The starting design was an 84-residue minibinder of three helices, set against a LacI-family transcriptional regulator from Sphingomonadales. All structures here were computed, and every verdict on binding came from a prediction about the interface, not a measurement.

Target: MAVATGRAPGDLAAVSIDDFQAAYEMTRHLITLGHSRIGFVKGNPNQTASGKRFEGYLAALSEANLPVLDELIAQGYFTYRSGLDAAEQILSLLDPPTAIFASNDDMAAATVAIAHRSGLDVPGDLTVCGFDDTSLATTIWPELTTIRQPISAMSRAAVEVLVRLLKGRRGAEMASEHLVLAHKLVRRQSDAAPRMRPRLGVR

Starting design: SVTAEEVQANLEDFDEEYGDEVGDEFEDVDISNIEDMSLEELAEVLQELLGIVDEKAADGSFSDSLANAIRELIIMIYQFVMQQ

Predicted structure:
């Protein structure tokens, strides 16, 4: 006897950007600029977006035949403070990266702060990129290359679907859809090609 | 998929990071038993959270980081609810 009620895979009612694709595009941008040693600051492991962004970073490295180096990867938690710790870990290496992709703008801002404290020029000695395009991206110096995601529109869309569910059938149809909103890579002044030789501690 | 344990862990992380900044703005909002709330109750709570965060982000009372953290919680709770 067959059960009459099954659920198709992929009926999840998610509201997101394509976090994998966005992080892949950012990492590929850095590779195209000429970076091969690219640091990555992971976000909070309690959020699905953190894993998807990390997989995007890995996929871009793999496509370019670049090694995944554990020393270039640090755990953050989407907070400025966790970004300070992660950036210090990565930038303390004997052979530090020429670029760091932090999984959000708060951790990217922290990375810029650690770079400046260490006497590094951003972007001249170190490229730094973030994710979100918050007001931090235009209020820090240099202004931050990042991924714009429409978080406000996403939260509004989620509430709107839930309210429509209360009102009937159309809300139920929308709730079964995976809503993927657009992202955009926004270049500012925090990225550049790597220097041929680093200038550390000069003057 | 989003689990009740994942929602709880994110609420704890949020309170640790932003509890001082948010103060008692959400004192009247109770999502400690999200699994037991009706769809109508959840819709009202998420509408209220969205209204508060939009107002406080617009007038500068909340930092962009706090506002985005709340909006991400709204999306996560929505996802949890819709998967039930």
């Amino acid at each position: 006897m067959a059960v009459a009620t099954g659920r198709a895979p992929g009926d999840l009612a998610a509201v997101s950007i394509d976090d994998f694709q966005a992080a892949y595009e950012m990492t590929r941008h850095l590779i195209t600029l000429g970076h091969s040693r690219i640091g990555f600051v992971k976000g909070n492991p309690n959020q699905t977006a953190s894993g998807k962004r990390f997989e995007g970073y890995l996929a871009a490295l793999s496509e370019a035949n670049l090694p995944v180096l554990d020393e270039l990867i640090a755990q953050g938690y989407f907070t400025y403070r966790s970004g300070l710790d992660a950036a210090e870990q990565i930038l303390s290496l004997l052979d530090p990266p020429t670029a760091i992709f932090a999984s959000n703008d708060d951790m990217a801002a922290a990375t810029v702060a650690i770079a400046h404290r260490s006497g590094l020029d951003v972007p001249g000695d170190l490229t730094v990129c973030g994710f979100d395009d918050t007001s931090l991206a235009t209020t820090i110096w240099p202004e931050l290359t990042t991924i714009r995601q429409p978080i406000s529109a996403m939260s509004r869309a989620a509430v709107e679907v839930l309210v429509r569910l209360l009102k009937g059938r159309r809300g139920a149809e929308m709730a079964s859809e995976h809503l993927v909103l657009a992202h955009k890579l926004v270049r500012r002044q925090s990225d550049a090609a790597p220097r041929m030789r680093p200038r550390l501690g000069v003057r | 998929s989003v689990t009740a344990e994942e929602v709880q862990a994110n609420l704890e992380d949020f309170d640790e990071e932003y509890g001082d900044e948010v103060g008692d703005e959400f004192e009247d909002v109770d999502i400690s038993n999200i699994e037991d709330m009706s769809l109508e109750e959840l819709a009202e709570v998420l509408q209220e959270l969205l209204g508060i965060v939009d107002e406080k982000a617009a007038d500068g009372s909340f930092s962009d980081s706090l506002a985005n953290a709340i909006r991400e919680l709204i999306i996560m709770i929505y996802q949890f609810v819709m998967q039930q």

The binder's second and third helices lay along the target helix running from Ile151 to Leu166, with binder Tyr78 reaching between that helix and target Val15. Binder Asp64 and Ser65 hydrogen-bonded to target Ser135 and Asp106, respectively, while the first helix met the target loop containing Asn44 and Asn46.

The first candidate changed Leu50 to Gln and Gln83 to Ser. Leu50 had rested against target Ser155, Arg156 and Val159, and Gln83 had no regular partner. The pair rendered the binder no more or less sticky in the prediction. Gln50 kept the same neighbours and hydrogen-bonded to target Ser155, suggesting that this partly polar patch accepted either side chain. The starting design remained the running best.

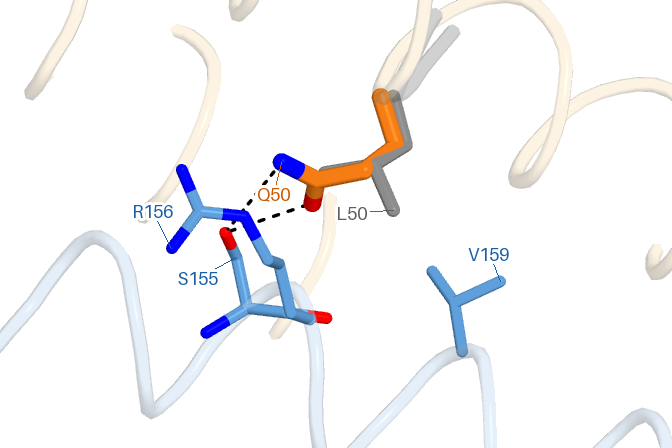
Leu50 to Gln beside target Ser155, Arg156 and Val159, with the old side chain gray, the new one orange and target residues blue. Only one of the repeated predictions is pictured each time, with dashes for its possible hydrogen bonds; the text counts only contacts that most of the models share.

Next came Leu39 to Met, at a position touching target Leu162 and Leu166. In the model, this appeared to leave the binder no better or worse at binding. Met39 lay against target Ser152 and Ser155 in a different pose, so a similar outcome did not imply a similar interface.

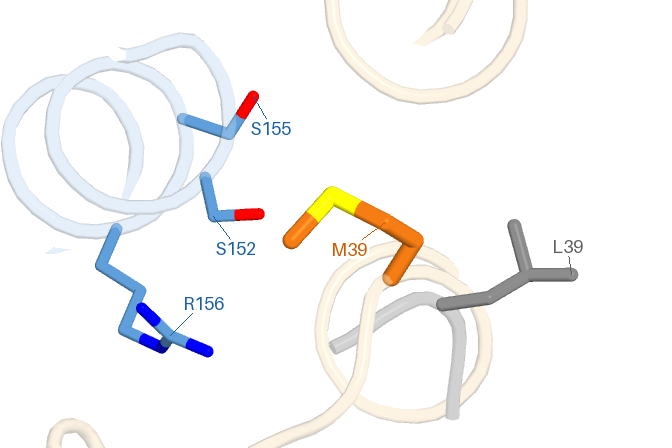
Leu39 to Met with target Ser152, Ser155 and Arg156, the old binder overlaid on the new pose.

Asp13 to Glu and Ala43 to Thr followed. Asp13 had hydrogen-bonded to target Asn44 and Asn46, and Ala43 had nestled against target Leu162 and Leu166. Predicted complex formation seemed unaffected. The binder sat differently, with neither new residue in lasting contact, and the contacts did not explain the tie.

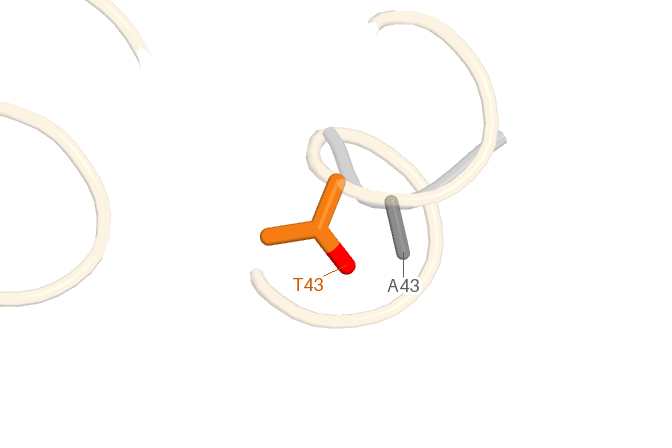
Ala43 to Thr, with the old binder overlaid on the new pose.

Another candidate combined Ala9 to Leu, Glu17 to Lys, Leu50 to Gln and Ile75 to Leu. On the target, Ala9 had grazed Asn46, Glu17 had met Thr79, Leu50 the patch around Arg156, and Ile75 both Met154 and Ser155. The binder was computed to be about as sticky as before. Leu9 and Lys17 found no partners, Gln50 again bonded to target Ser155, and Leu75 also reached target Val3 and Val15. Gains and losses may have cancelled.

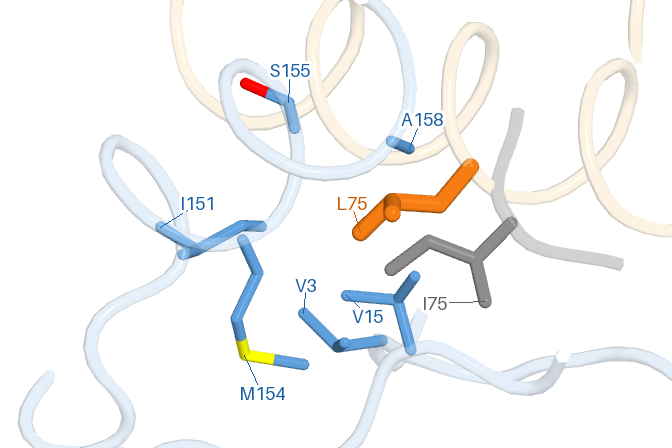
Ile75 to Leu among target Val3, Val15, Met154 and Ser155.

Asn10 to Ser was paired with Gln79 to Tyr. Asn10 had hydrogen-bonded to the backbone of target Asn46, while Gln79 had brushed target Ala14. Modelled binding appeared neither better nor worse. Ser10 lost the loop, but Tyr79 lay against target Ala4, Ala14 and Val15 and bonded to the Val15 backbone, perhaps compensating.

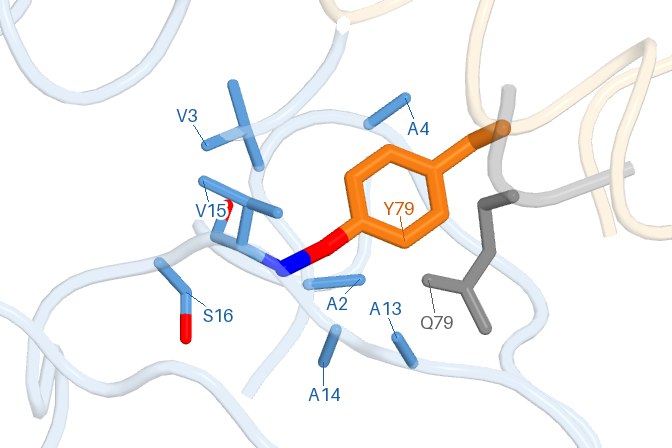
Gln79 to Tyr near target Ala4, Ala14 and Val15.

Then came Asp64 to Tyr and Met82 to Leu. Asp64 had bonded to target Ser135, and Met82 had touched target Ala13 and Leu165. Complex formation was predicted to be about as favorable, so the starting design still stood. The pose shifted and both positions lost their contacts, which left the tie unexplained.

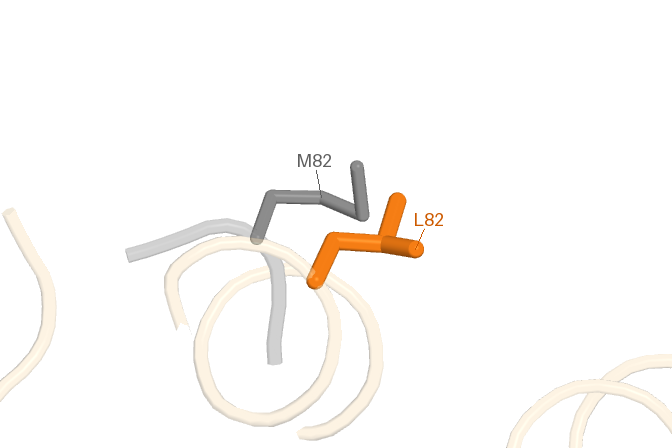
Met82 to Leu, with the old binder overlaid on the new pose.

The next candidate carried Asp15 to Glu, Asp54 to Glu, Tyr78 to Phe and Phe80 to Tyr. Asp54 had only just reached target Ser152 and Arg156, Tyr78 had sat among target Ala13, Val15, Ala158 and Val161, and the other two lacked partners. The set rendered the binder stickier in the prediction and became the running best. Glu54 formed a salt bridge with target Arg156, plausibly through its extra reach. Phe78, lacking the hydroxyl, kept its nonpolar site and also met target Leu162. Glu15 and Tyr80 stayed out of contact, though no single mutation could be credited.

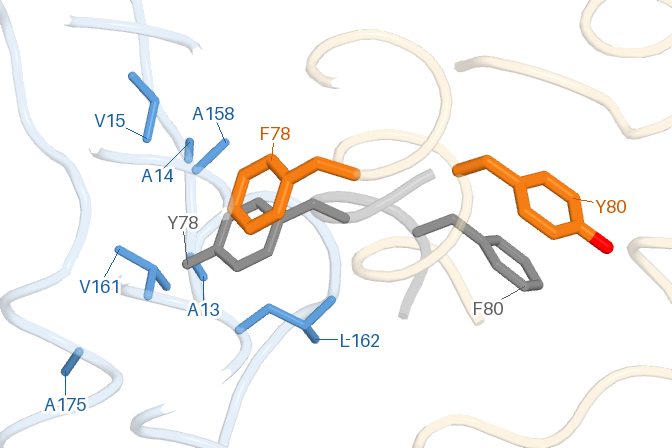
Tyr78 to Phe and Phe80 to Tyr, with target Val15, Ala158, Val161 and Leu162.

On that background came Leu46 to Lys, Leu50 to Ile, Glu54 to Asp and Phe78 to Ile. Leu46 had skimmed target Val159 and Leu162, Leu50 and Glu54 had both met target Arg156, and Phe78 had occupied the nonpolar site. The modelled binder appeared far worse at binding. It adopted another pose with all four positions disengaged. A charge beside nonpolar residues, a shorter acid and a missing ring could each have contributed.

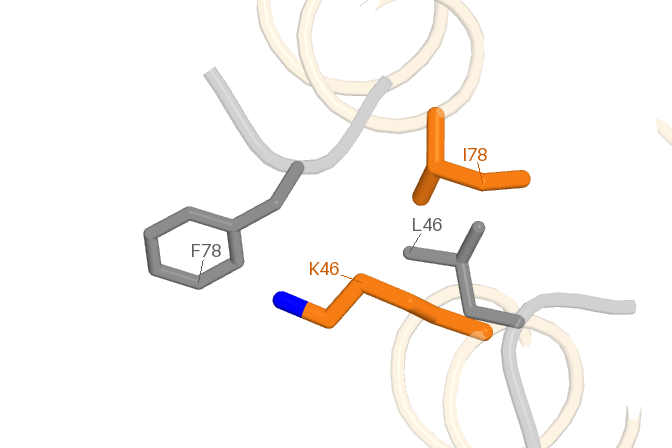
Phe78 to Ile and Leu46 to Lys, with the old binder overlaid on the new pose.

Ala43 to Glu, Glu54 to Ala, Arg71 to Ala and Phe78 to Asp were tried together. On the target, Ala43 had touched Leu162 and Leu166, Glu54 had paired with Arg156, Arg71 had lain along Ile151, Ser152 and Ser155, and Phe78 had adjoined Val15. Relative to the running best, the set was predicted to strongly disfavor complex formation. No reliable placement emerged. Burying acids against nonpolar surface is costly, which was a likely factor alongside removal of the salt bridge.

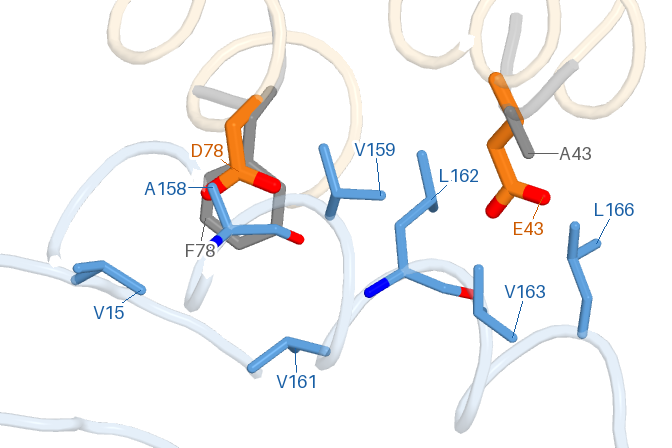
Phe78 to Asp and Ala43 to Glu, overlaid on the earlier pose beside target Val15, Leu162 and Leu166.

Another candidate made Glu6 to Met, Glu40 to Ala, Ala43 to Ser and Arg71 to Leu. Glu6 had lightly met the target's Asn44 loop and Glu40 its Leu166, while Ala43 and Arg71 had rested near opposite ends of the target helix. The binder was computed to be far less sticky. It could not be placed with confidence, so any role for polarity at binder position 43 or the lost arginine remained conjecture.

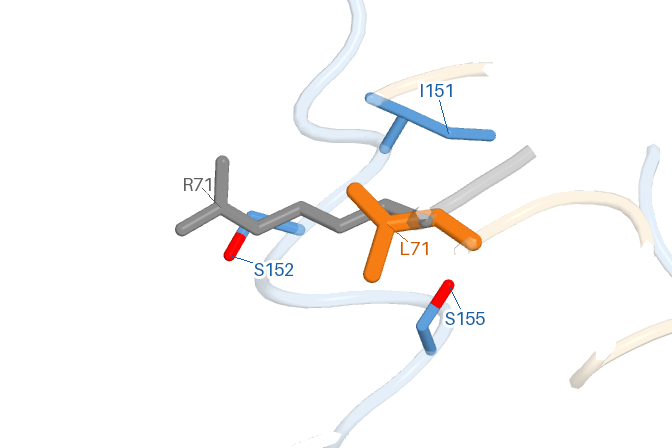
Arg71 to Leu with target Ile151, Ser152 and Ser155.

Next were Glu40 to Gln, Leu46 to Trp, Asn68 to His and Arg71 to Lys. The first three had made glancing contact with the target helix, and Arg71 fuller contact around target Ile151. In the model, binding appeared far worse. The pose changed, and none of the four held a contact. Tryptophan may have been too bulky, or lysine a poor substitute for arginine's broad, flat tip.

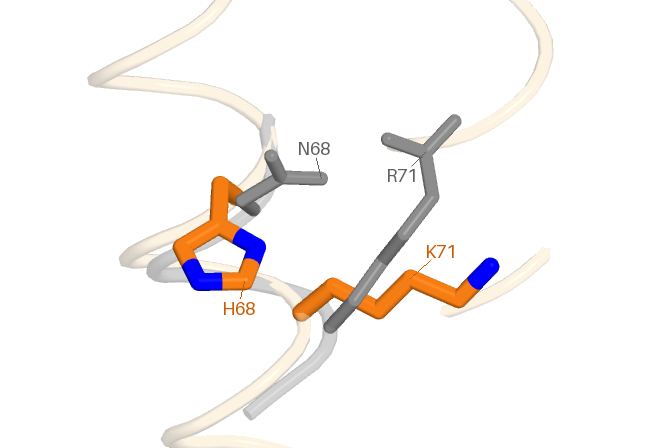
Arg71 to Lys and Asn68 to His, with the old binder overlaid on the new pose.

Glu6 to Asn was tried alone, where the glutamate had grazed target Asn44, Asn46 and Gln47. The mutation was predicted to favor complex formation and was carried forward. Asn6 only brushed target Asn46, but binder Asn10 gained hydrogen bonds to target Asn46 and Gln47, as did binder Asp13 to target Asn44. A shorter, neutral side chain may have let its neighbours settle against the loop.

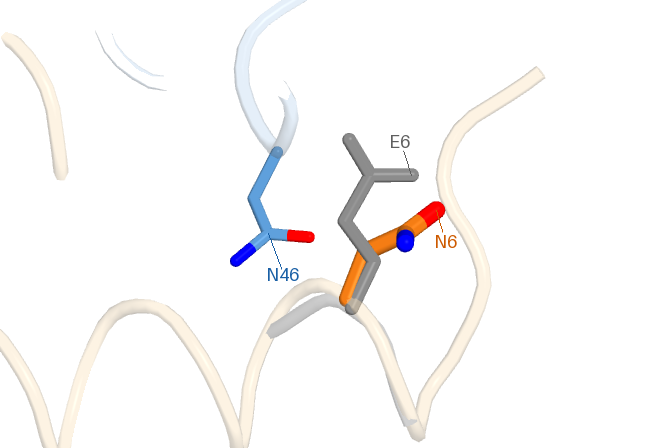
Glu6 to Asn near target Asn46, with the old binder overlaid on the new pose.

Leu39 to Ala, Glu40 to Ala, Ser65 to Gly and Asn68 to Leu followed. Leu39 and Glu40 had both leaned on target Leu166, Ser65 had bonded to target Asp106, and Asn68 had touched target Ile151. The set rendered the binder far less sticky in the prediction. Leu68 kept its contact, but the alanines scarcely reached target Leu166 and Gly65 lost the bond. Thinner packing and that missing bond probably both mattered.

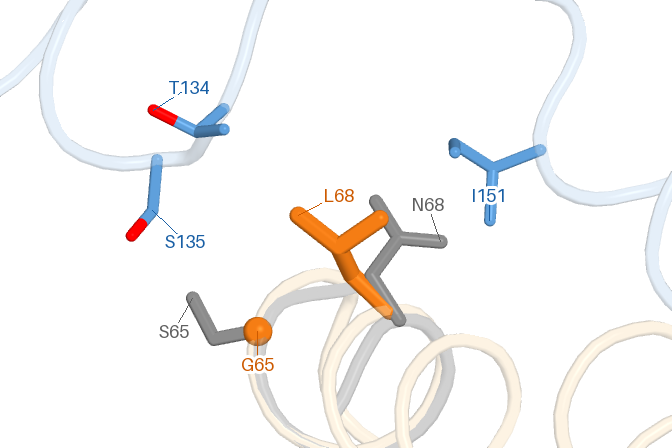
Asn68 to Leu and Ser65 to Gly with target Thr134, Ser135 and Ile151, the old binder overlaid on the new pose.

Ala69 to Lys altered a position with no regular target partner. The modelled binder appeared worse at binding. Lys69 found no partner either, while binder Ile75 gained target Ile151 and binder Met82 lost target Ala13. These changes offered no clear explanation.

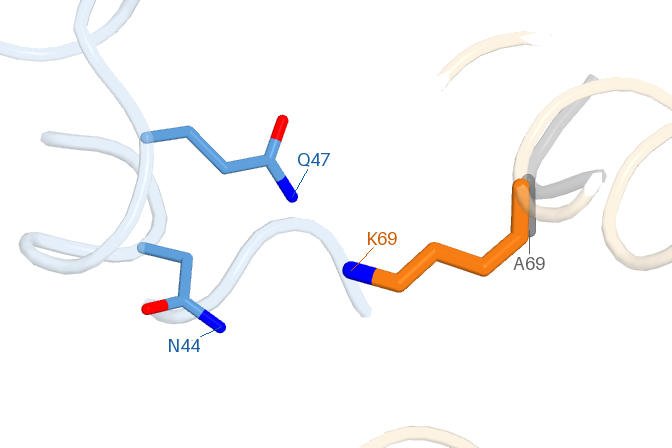
Ala69 to Lys with target Asn44 and Gln47.

Asn10 to Trp came with Glu72 to Asn. Asn10 had bonded to target Asn46 and Gln47, and Glu72 had touched target Ile151. Relative to the running best, the pair was predicted to favor complex formation, and both were kept. Trp10 lay against target Asn44 and Gln47, and Asn72 met target Gln47 as well as Ile151. Binder Asn6 and Glu54 gained hydrogen bonds to target Asn46 and Ser152, respectively. The broad ring may have covered the loop better, and removing an acid that initially sat near target Asp132 may also have helped.

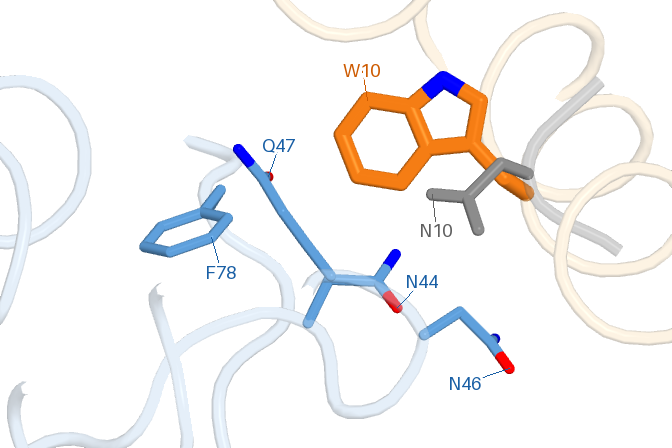
Asn10 to Trp with target Asn44, Asn46, Gln47 and Phe78.

That candidate was the best overall, with a confidently modelled interface and far better predicted binding than the start.

Final design: SVTAENVQAWLEDFEEEYGDEVGDEFEDVDISNIEDMSLEELAEVLQELLGIVEEKAADGSFSDSLANAIRNLIIMIFQYVMQQ

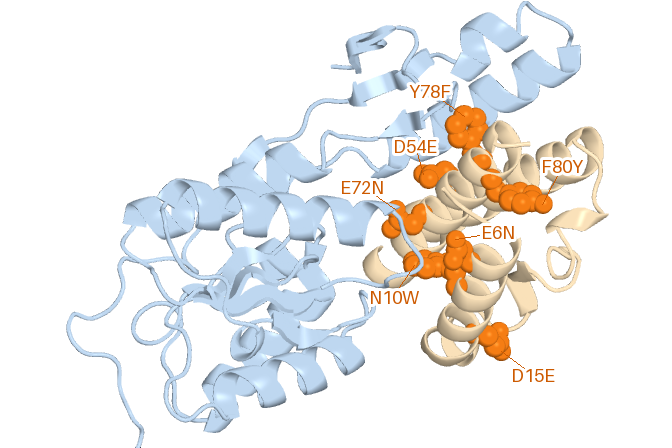
The final complex, with the target pale blue, the binder pale orange and side chains that differ from the start as orange spheres.

Overall, the predictions favored a largely nonpolar binder face along the target helix, built from Leu39, Ala43, Leu46, Leu50, Ile75 and an aromatic Phe78. Around it they favored a long acid at binder position 54 for target Arg156, with Arg71 kept beside target Ile151 and Ser65 beside target Asp106. At the target's Asn44 loop, they preferred neutral asparagines at binder positions 6 and 72 and a broad ring at 10. They disfavored lysine at 69, and combinations that put charge on the nonpolar face, trimmed Leu39 and Ser65, or replaced Arg71. Most of these preferences rested on grouped mutations, so they applied more securely to the combinations than to any one residue.